# Substitutions in a minibinder against a pyruvate phosphate dikinase domain protein

An arginine on one of the target's helices, faced by acidic and basic binder residues alike, is the most distinctive feature of this site. It borders a surface of strands and hydrophobic side chains on the target, a pyruvate phosphate dikinase AMP/ATP-binding domain-containing protein from Actinomycetes. All structures and outcomes here are computed, and no affinity has been measured.

Target, possibly one domain of the protein: MDGDLFAVRSSANCEDGALNSFAGIFESRLCVPRSEVTDAVTAVRASAHTERCKVYLDQVGLSSTQISMDVIVQRMLSARIAGVAFSRHPLRPDSGTLIEVVHGLGETLVGGQSHGDQIELDAKGNTLTYQVAHQSHRLVAGPVRPVREPVPLLEQSAMKMTAGEIAEIDALVRALRTRMGCEIDVEFAYAKNDLYLLQARPLTGSTS

Starting 70-residue minibinder: MSKRIPPVIAYFVVREENGKYYLEKYRPDGKLLSKSEEYDSLDEVLSNYLDSEIKEELEEFLEELEELNR

Here is the predicted structure of the unmutated complex.
């Protein structure tokens, strides 16, 4: 009946909008049943006020008064693959969509703990390069926590996205960029063969 | 037309002001869809406002995106 699982994450936001989220300092809870979301939110909020967080912010030259901590709650999918896409390469303004994708849940990719396949498109949507990343294990949703499980041997070094899926992501990114009026950073996942949009936000450092 | 843009997953931001709690519901692109009423406890707001279903508002967003892809 209530089989939905939630991700509960903290995100640090600076008033000037110049900072990315702080990975590794704050708590994220995955595979949280609805009945446990309150406890997970409480735990994640508490992690933002630890002395370690304050010391880290001071070391990087940030004031705690300049940082707001948001706790985000979102329904989890049973992802076959998950990734991020950028409407342009951050270092090349004339580029097309850049995609990074992993087997399973994308939490390790977002946290910077692993690298996925890297796919670069030209401005017309043609694939320029496809760099496969070896992946021996994937993160999947368990009943009360995420579980690492092996990726089948034949898939560990195979491409993770088909040409059709790449085109689908490119089309989504283009539509969102038009809708939002700026270059963007998109989080996505495929549950089986169905694409889901999880989040889209302005690409940092973009002025137009 | 080859393929419809699939459903999207809304996300919620937990807010606290003056000892009261409320949720803000967002589309994946950051548009605020709704705010809950304020509650004295976090459990009340999450029990009453947090949902796992895709709503008509998300369907409208998908229709907008499909039109932009034409």
């Amino acid at each position: 009946m209530d089989g939905d699982l939630f991700a509960v994450r903290s995100s640090a936001n600076c008033e000037d909008g110049a900072l990315n989220s702080f990975a590794g300092i704050f708590e994220s809870r995955l595979c949280v049943p609805r009945s446990e979301v309150t406890d997970a939110v409480t735990a994640v909020r508490a992690s933002a006020h630890t002395e370690r967080c304050k010391v880290y912010l001071d070391q990087v030259g940030l004031s705690s008064t300049q940082i707001s901590m948001d706790v985000i709650v979102q329904r989890m999918l049973s992802a076959r693959i998950a990734g991020v896409a950028f409407s342009r390469h951050p270092l090349r303004p004339d580029s097309g969509t850049l995609i990074e994708v992993v087997h399973g849940l994308g939490e390790t990719l977002v946290g910077g703990q692993s690298h996925g396949d890297q796919i670069e498109l030209d401005a017309k949507g043609n694939t320029l390069t496809y760099q496969v990343a070896h992946q021996s294990h994937r993160l999947v949703a368990g009943p009360v926590r995420p579980v690492r499980e092996p990726v089948p041997l034949l898939e560990q070094s195979a491409m993770k996205m088909t040409a059709g899926e790449i085109a689908e992501i490119d089309a989504l990114v283009r539509a969102l960029r038009t809708r939002m009026g700026c270059e963007i950073d998109v989080e996505f996942a495929y549950a089986k063969n169905d694409l889901y949009l999880l989040q889209a936000r302005p690409l940092t450092g973009s002025t137009s | 037309m080859s393929k419809r843009i699939p459903p999207v997953i809304a996300y919620f931001v937990v807010r606290e002001e003056n000892g009261k709690y409320y949720l803000e519901k967002y589309r994946p692109d950051g548009k605020l869809l709704s705010k809950s009423e304020e509650y004295d406890s976090l459990d009340e707001v999450l029990s009453n406002y947090l949902d796992s279903e895709i709503k008509e508002e998300l369907e409208e967003f998908l229709e907008e995106l499909e039109e932009l892809n034409r």

Each variant carries substitutions in the binder and is compared with the current lead, initially the starting design.

## Asparagine in place of Pro28

With asparagine at loop position 28, the binder is predicted to bind more weakly. Proline rests against target Leu197, Leu198 and Gln199. Asparagine hydrogen-bonds to the backbone of both leucines and keeps the main-chain bond to Ala200, but loses Gln199, while binder Ile9 loses target Gln74 and Leu198. The new bonds may not repay the loss of a rigid, nonpolar ring.

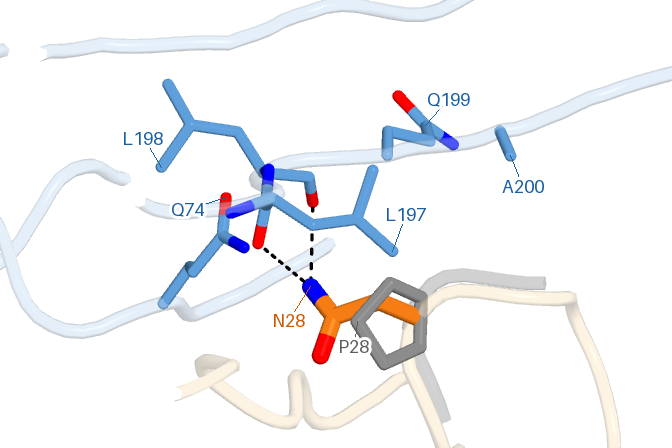
Asparagine (orange) in place of Pro28 (gray), with target Gln74 and Leu197 to Ala200 (blue). Only one of the repeated predictions is pictured each time, with dashes for its possible hydrogen bonds; some don't hold up in repeat predictions, and the text doesn't count them.

## Histidine in place of Arg27, arginine in place of Leu50

Predicted affinity decreases with His27 and Arg50 together. The loop histidine removes a positive charge near target Arg179, which should be favorable. In the first helix, however, Leu50 lies against target Phe6, Val37 and Val73, whereas arginine finds no lasting partner. Losing that hydrophobic contact is the likelier cause, although the substitutions are not separated.

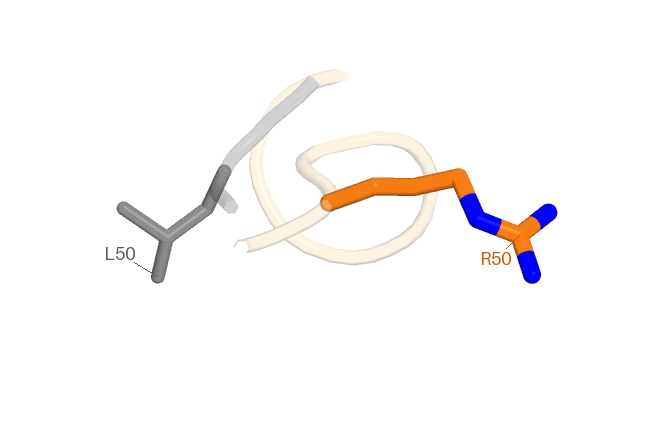
Arginine in place of Leu50, with the earlier binder superimposed on the new pose.

## Phenylalanine in place of Leu46

Phenylalanine at position 46 of the first helix leaves predicted affinity essentially unchanged. The ring retains leucine's contacts with target Val37 and Thr38 and reaches Val41 and Val73, while its backbone bonds to Arg34. Binder Val14 and Leu42 lose packing against target Val71 and Val41, respectively, so the extra bulk seems to redistribute contact.

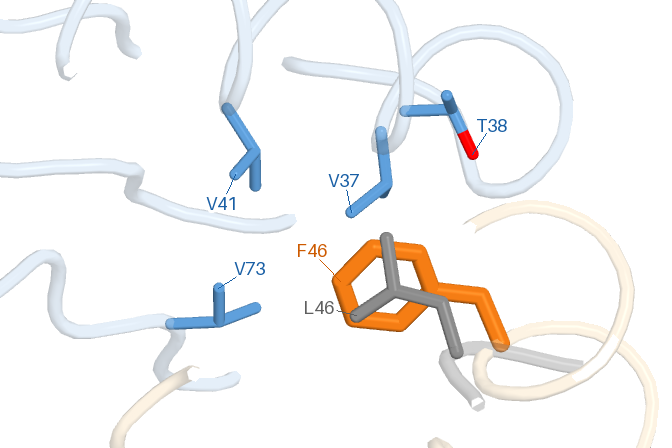
Phenylalanine in place of Leu46, with target Val37, Thr38, Val41 and Val73.

## Phenylalanine in place of Val14, valine in place of Leu46

The variant with Phe14 and Val46 scores level with the current lead. On the first strand, Phe14 preserves valine's contacts with target Val41 and Val71 and adds Arg45. The shorter Val46 exchanges target Val37 and Thr38 for Arg34, and binder Leu50 loses target Val73. Gains and losses may cancel.

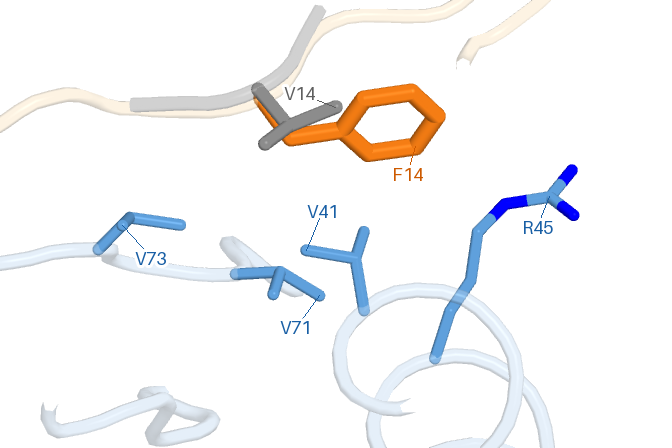
Phenylalanine in place of Val14, with target Val41, Arg45, Val71 and Val73.

## Phenylalanine in place of Ala10, tyrosine in place of Asp43

Introducing Phe10 and Tyr43 makes no appreciable difference to predicted binding. Loop position 10 only grazes target Gln74 with either side chain. In the first helix, tyrosine gives up aspartate's hydrogen bond to target Thr38, suggesting that this bond is dispensable.

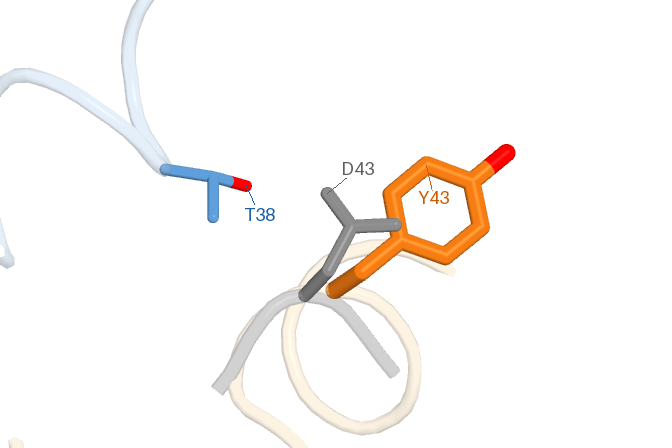
Tyrosine in place of Asp43, with target Thr38.

## Lysine in place of Pro7

With lysine at loop position 7, the binder is predicted to bind more tightly. Proline contacts only target Tyr196. Lysine keeps that contact, forms a salt bridge with Asp194 and makes backbone hydrogen bonds with Leu195 and Leu197. Unlike proline, it has an amide hydrogen to donate, so strand pairing and charge may both contribute. This variant becomes the current lead.

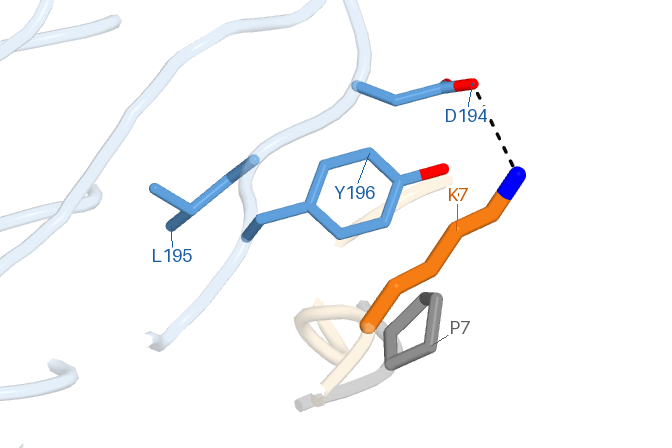
Lysine in place of Pro7, with target Asp194, Leu195 and Tyr196.

## Aspartate in place of Glu53, tyrosine in place of Leu65

Predicted affinity holds steady with Asp53 and Tyr65. Neither acid at position 53 engages the target. In the second helix, tyrosine keeps target Ala175 and trades Leu176 for Leu172, apparently an even exchange of hydrophobic partners.

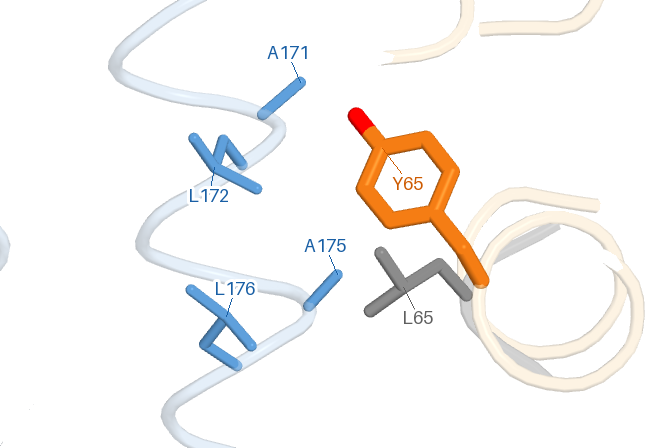
Tyrosine in place of Leu65, with target Ala171, Leu172, Ala175 and Leu176.

## Isoleucine in place of Val13, aspartate in place of Ser52

Ile13 and Asp52 together are predicted to bind about as well as the current lead. Isoleucine, like valine, rests on target Asp70. In the first helix, aspartate turns serine's glancing contact with target Arg75 into a salt bridge, but binder Ile9 loses its backbone bond to target Leu197.

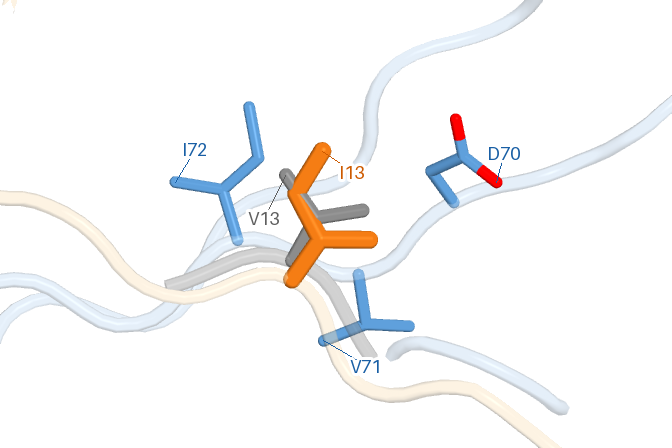
Isoleucine in place of Val13, with target Asp70, Val71 and Ile72.

## Aspartate in place of Ser52

Asp52 alone has no evident effect on predicted affinity. Here it makes no persistent contact with the target, suggesting that its bridge to Arg75 is easily broken.

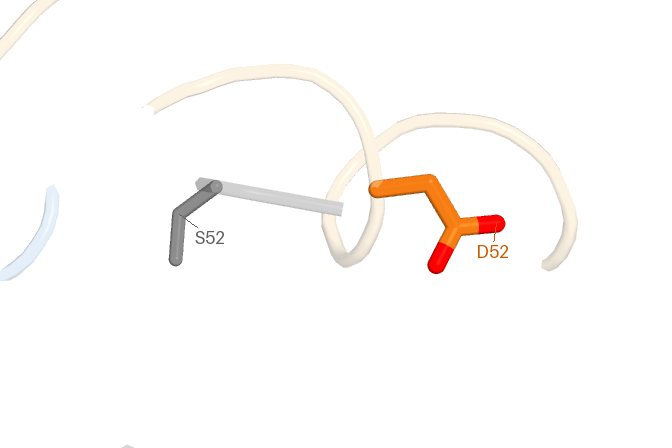
Aspartate in place of Ser52, with the earlier binder superimposed on the new pose.

## Aspartate in place of Ser52, glutamine in place of Arg70

Pairing Asp52 with Gln70 leaves the score much the same. The bridge to target Arg75 reappears, while the binder's last residue stays clear of the target as arginine or glutamine. Formed or not, the bridge seems to add little, perhaps because water competes for both charges.

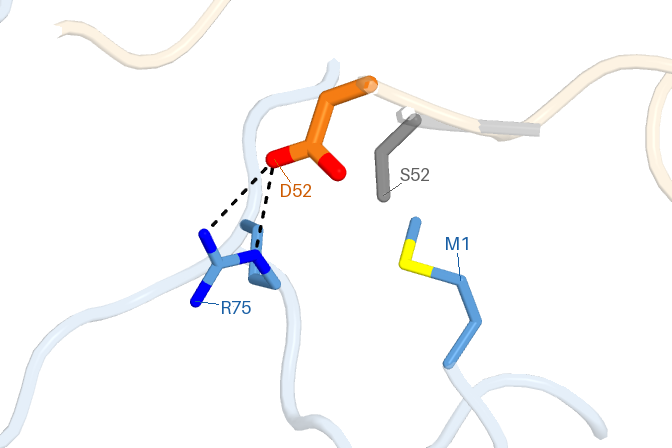
Aspartate in place of Ser52, with target Met1 and Arg75.

## Aspartate in place of Ser52, alanine in place of Leu62

Predicted affinity increases when Asp52 is combined with Ala62, in the second helix. Neither holds a steady target contact, nor does the original Leu62. Elsewhere, binder Ile54 gains target Phe6 and Arg75, and binder Leu46 gains Arg34, while binder Ile9 loses target Leu77 and its hydrogen bonds to Gln74 and Leu197.

Since Asp52 alone is neutral, Ala62 is implicated, by itself or in combination; its smaller size may let the helices settle differently. Both substitutions join Lys7 in the current lead.

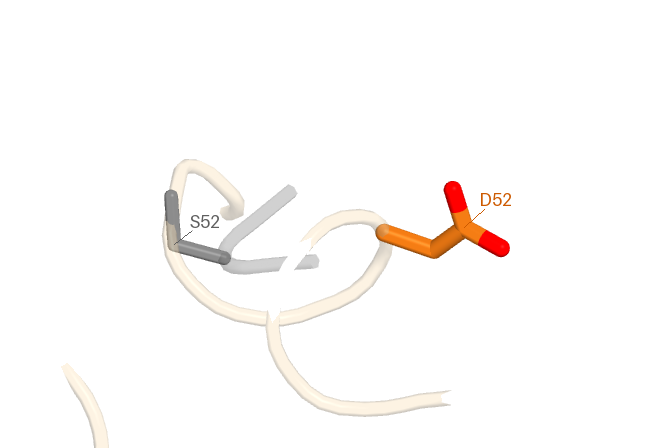
Aspartate in place of Ser52, with the earlier binder superimposed on the new pose.

## Leucine in place of Lys25

With leucine at position 25, on the second strand, the design is predicted to bind worse. Neither side chain engages the target, so direct contacts offer no explanation. Binder Ile9 regains its two hydrogen bonds, but Val8, Leu46 and Ile54 lose target Leu197, Arg34 and Phe6, respectively, hinting at an indirect shift.

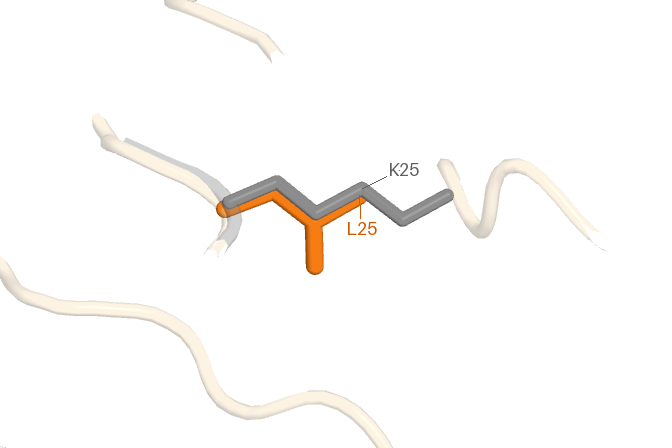
Leucine in place of Lys25, with no target residue near enough to show.

## Glutamine in place of Glu59 and of Arg70

Glutamines at positions 59 and 70 leave predicted binding where it was. Both positions lie outside the interface before and after. Binder Arg4 gains a salt bridge with target Glu168, without apparent benefit.

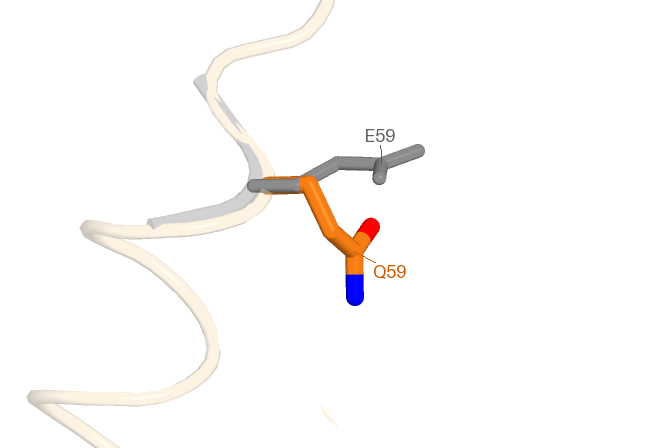
Glutamine in place of Glu59, with no target residue in range.

## Isoleucine in place of Val13, glutamine in place of Tyr49

The variant carrying Ile13 and Gln49 is inferior by the score. Position 13 still touches target Asp70, and position 49, in the first helix, has no regular target partner as either residue. Binder Val14 loses its packing on target Val71, and binder Leu46 shifts its packing from target Arg34 to Thr38.

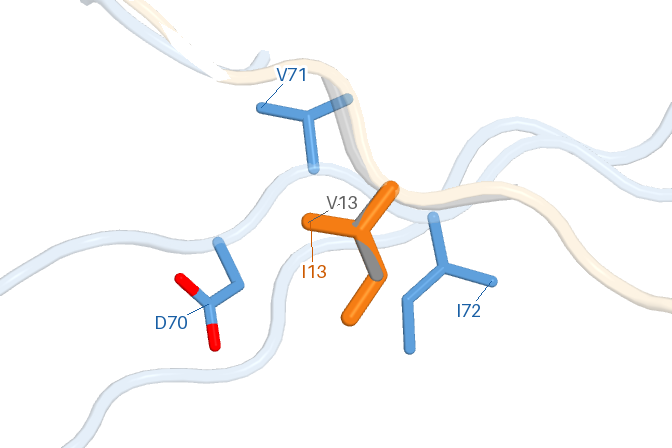
Isoleucine in place of Val13, with target Asp70, Val71 and Ile72.

## Isoleucine in place of Val13

Ile13 by itself is neutral for predicted affinity and keeps the contact with target Asp70. This points to Gln49 as the source of the preceding loss, possibly because the tyrosine ring supports the binder's own fold.

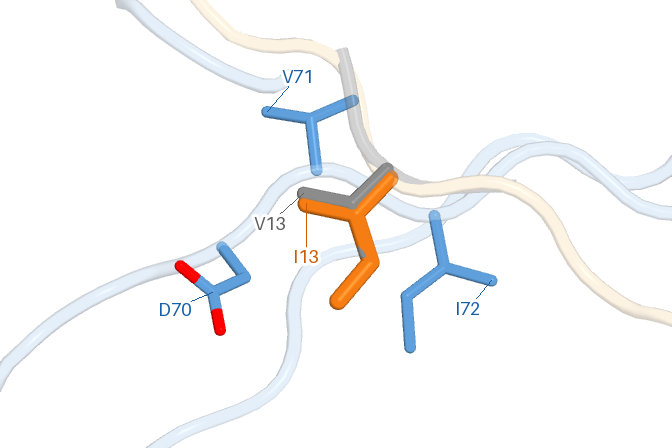
Isoleucine in place of Val13, beside target Asp70 to Ile72.

## Phenylalanine in place of Glu66

Phenylalanine at position 66 of the second helix is predicted to bind neither better nor worse. Like glutamate, it finds no stable target partner. Binder Glu57 gains a salt bridge to target Arg75 and binder Leu68 loses target Arg179, among shifts with no clear net effect.

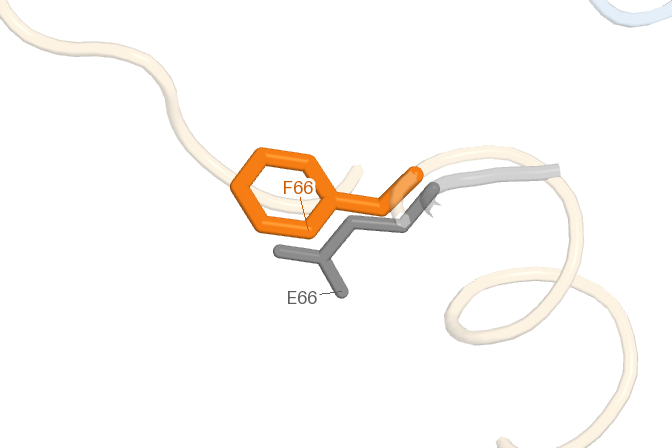
Phenylalanine in place of Glu66, with no target residue close enough to draw.

## Lysine in place of Asp29, alanine in place of Leu50

With Lys29 and Ala50, predicted affinity decreases sharply. The loop lysine keeps aspartate's contact with target Met180 but brings another positive charge near Arg179, alongside binder Arg27 and Lys31. Alanine loses leucine's contact with target Phe6, and binder Val8, Ile9 and Val14 also shed hydrophobic contacts. Repulsion and lost packing are both plausible causes, and neither is isolated.

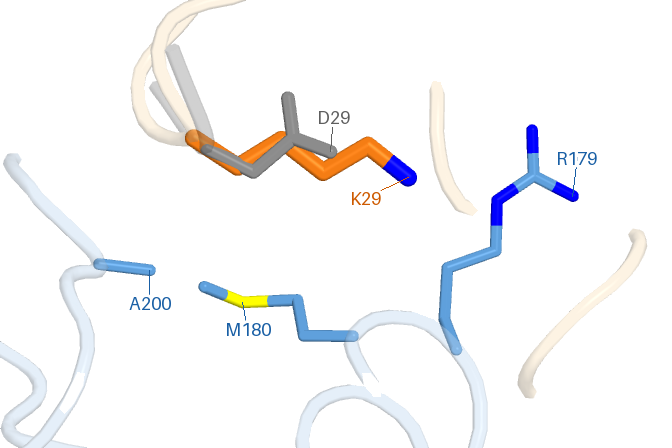
Lysine in place of Asp29, with target Arg179, Met180 and Ala200.

## What the target asks of a binder

The best design carries Lys7, Asp52 and Ala62. It is predicted to bind far better than the starting design, with a confidently modelled interface.

Final sequence: MSKRIPKVIAYFVVREENGKYYLEKYRPDGKLLSKSEEYDSLDEVLSNYLDDEIKEELEEFAEELEELNR

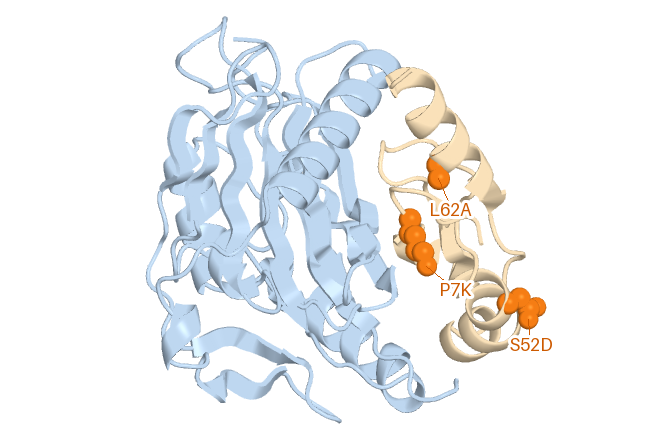
The final complex, with the target pale blue, the binder pale orange and the substituted side chains as orange spheres.

The predictions favor backbone pairing with the target's strands: binder Lys7 with Leu195 and Leu197, Phe12 with Val73, Val14 with Val71, and Pro28 with Ala200. Position 7 does better as lysine, which also complements target Asp194, and position 28 as proline than as asparagine.

Hydrophobic side chains surround this framework in the models. Binder Leu50 and Ile54 cover target Phe6, while Phe61, Leu65 and Leu68 line the target helix bearing Ala175 and Leu176. Positions 14, 46 and 65 accept aromatic rings in the variants tried, without predicted gain. Away from the interface, the predictions favor keeping Lys25 and Tyr49, and alanine at 62 alongside Asp52.

The changes to avoid, by the same predictions, are a charged or very small residue at position 50 and further positive charge near target Arg179, which pairs with binder Glu64. Both cautions rest on double substitutions.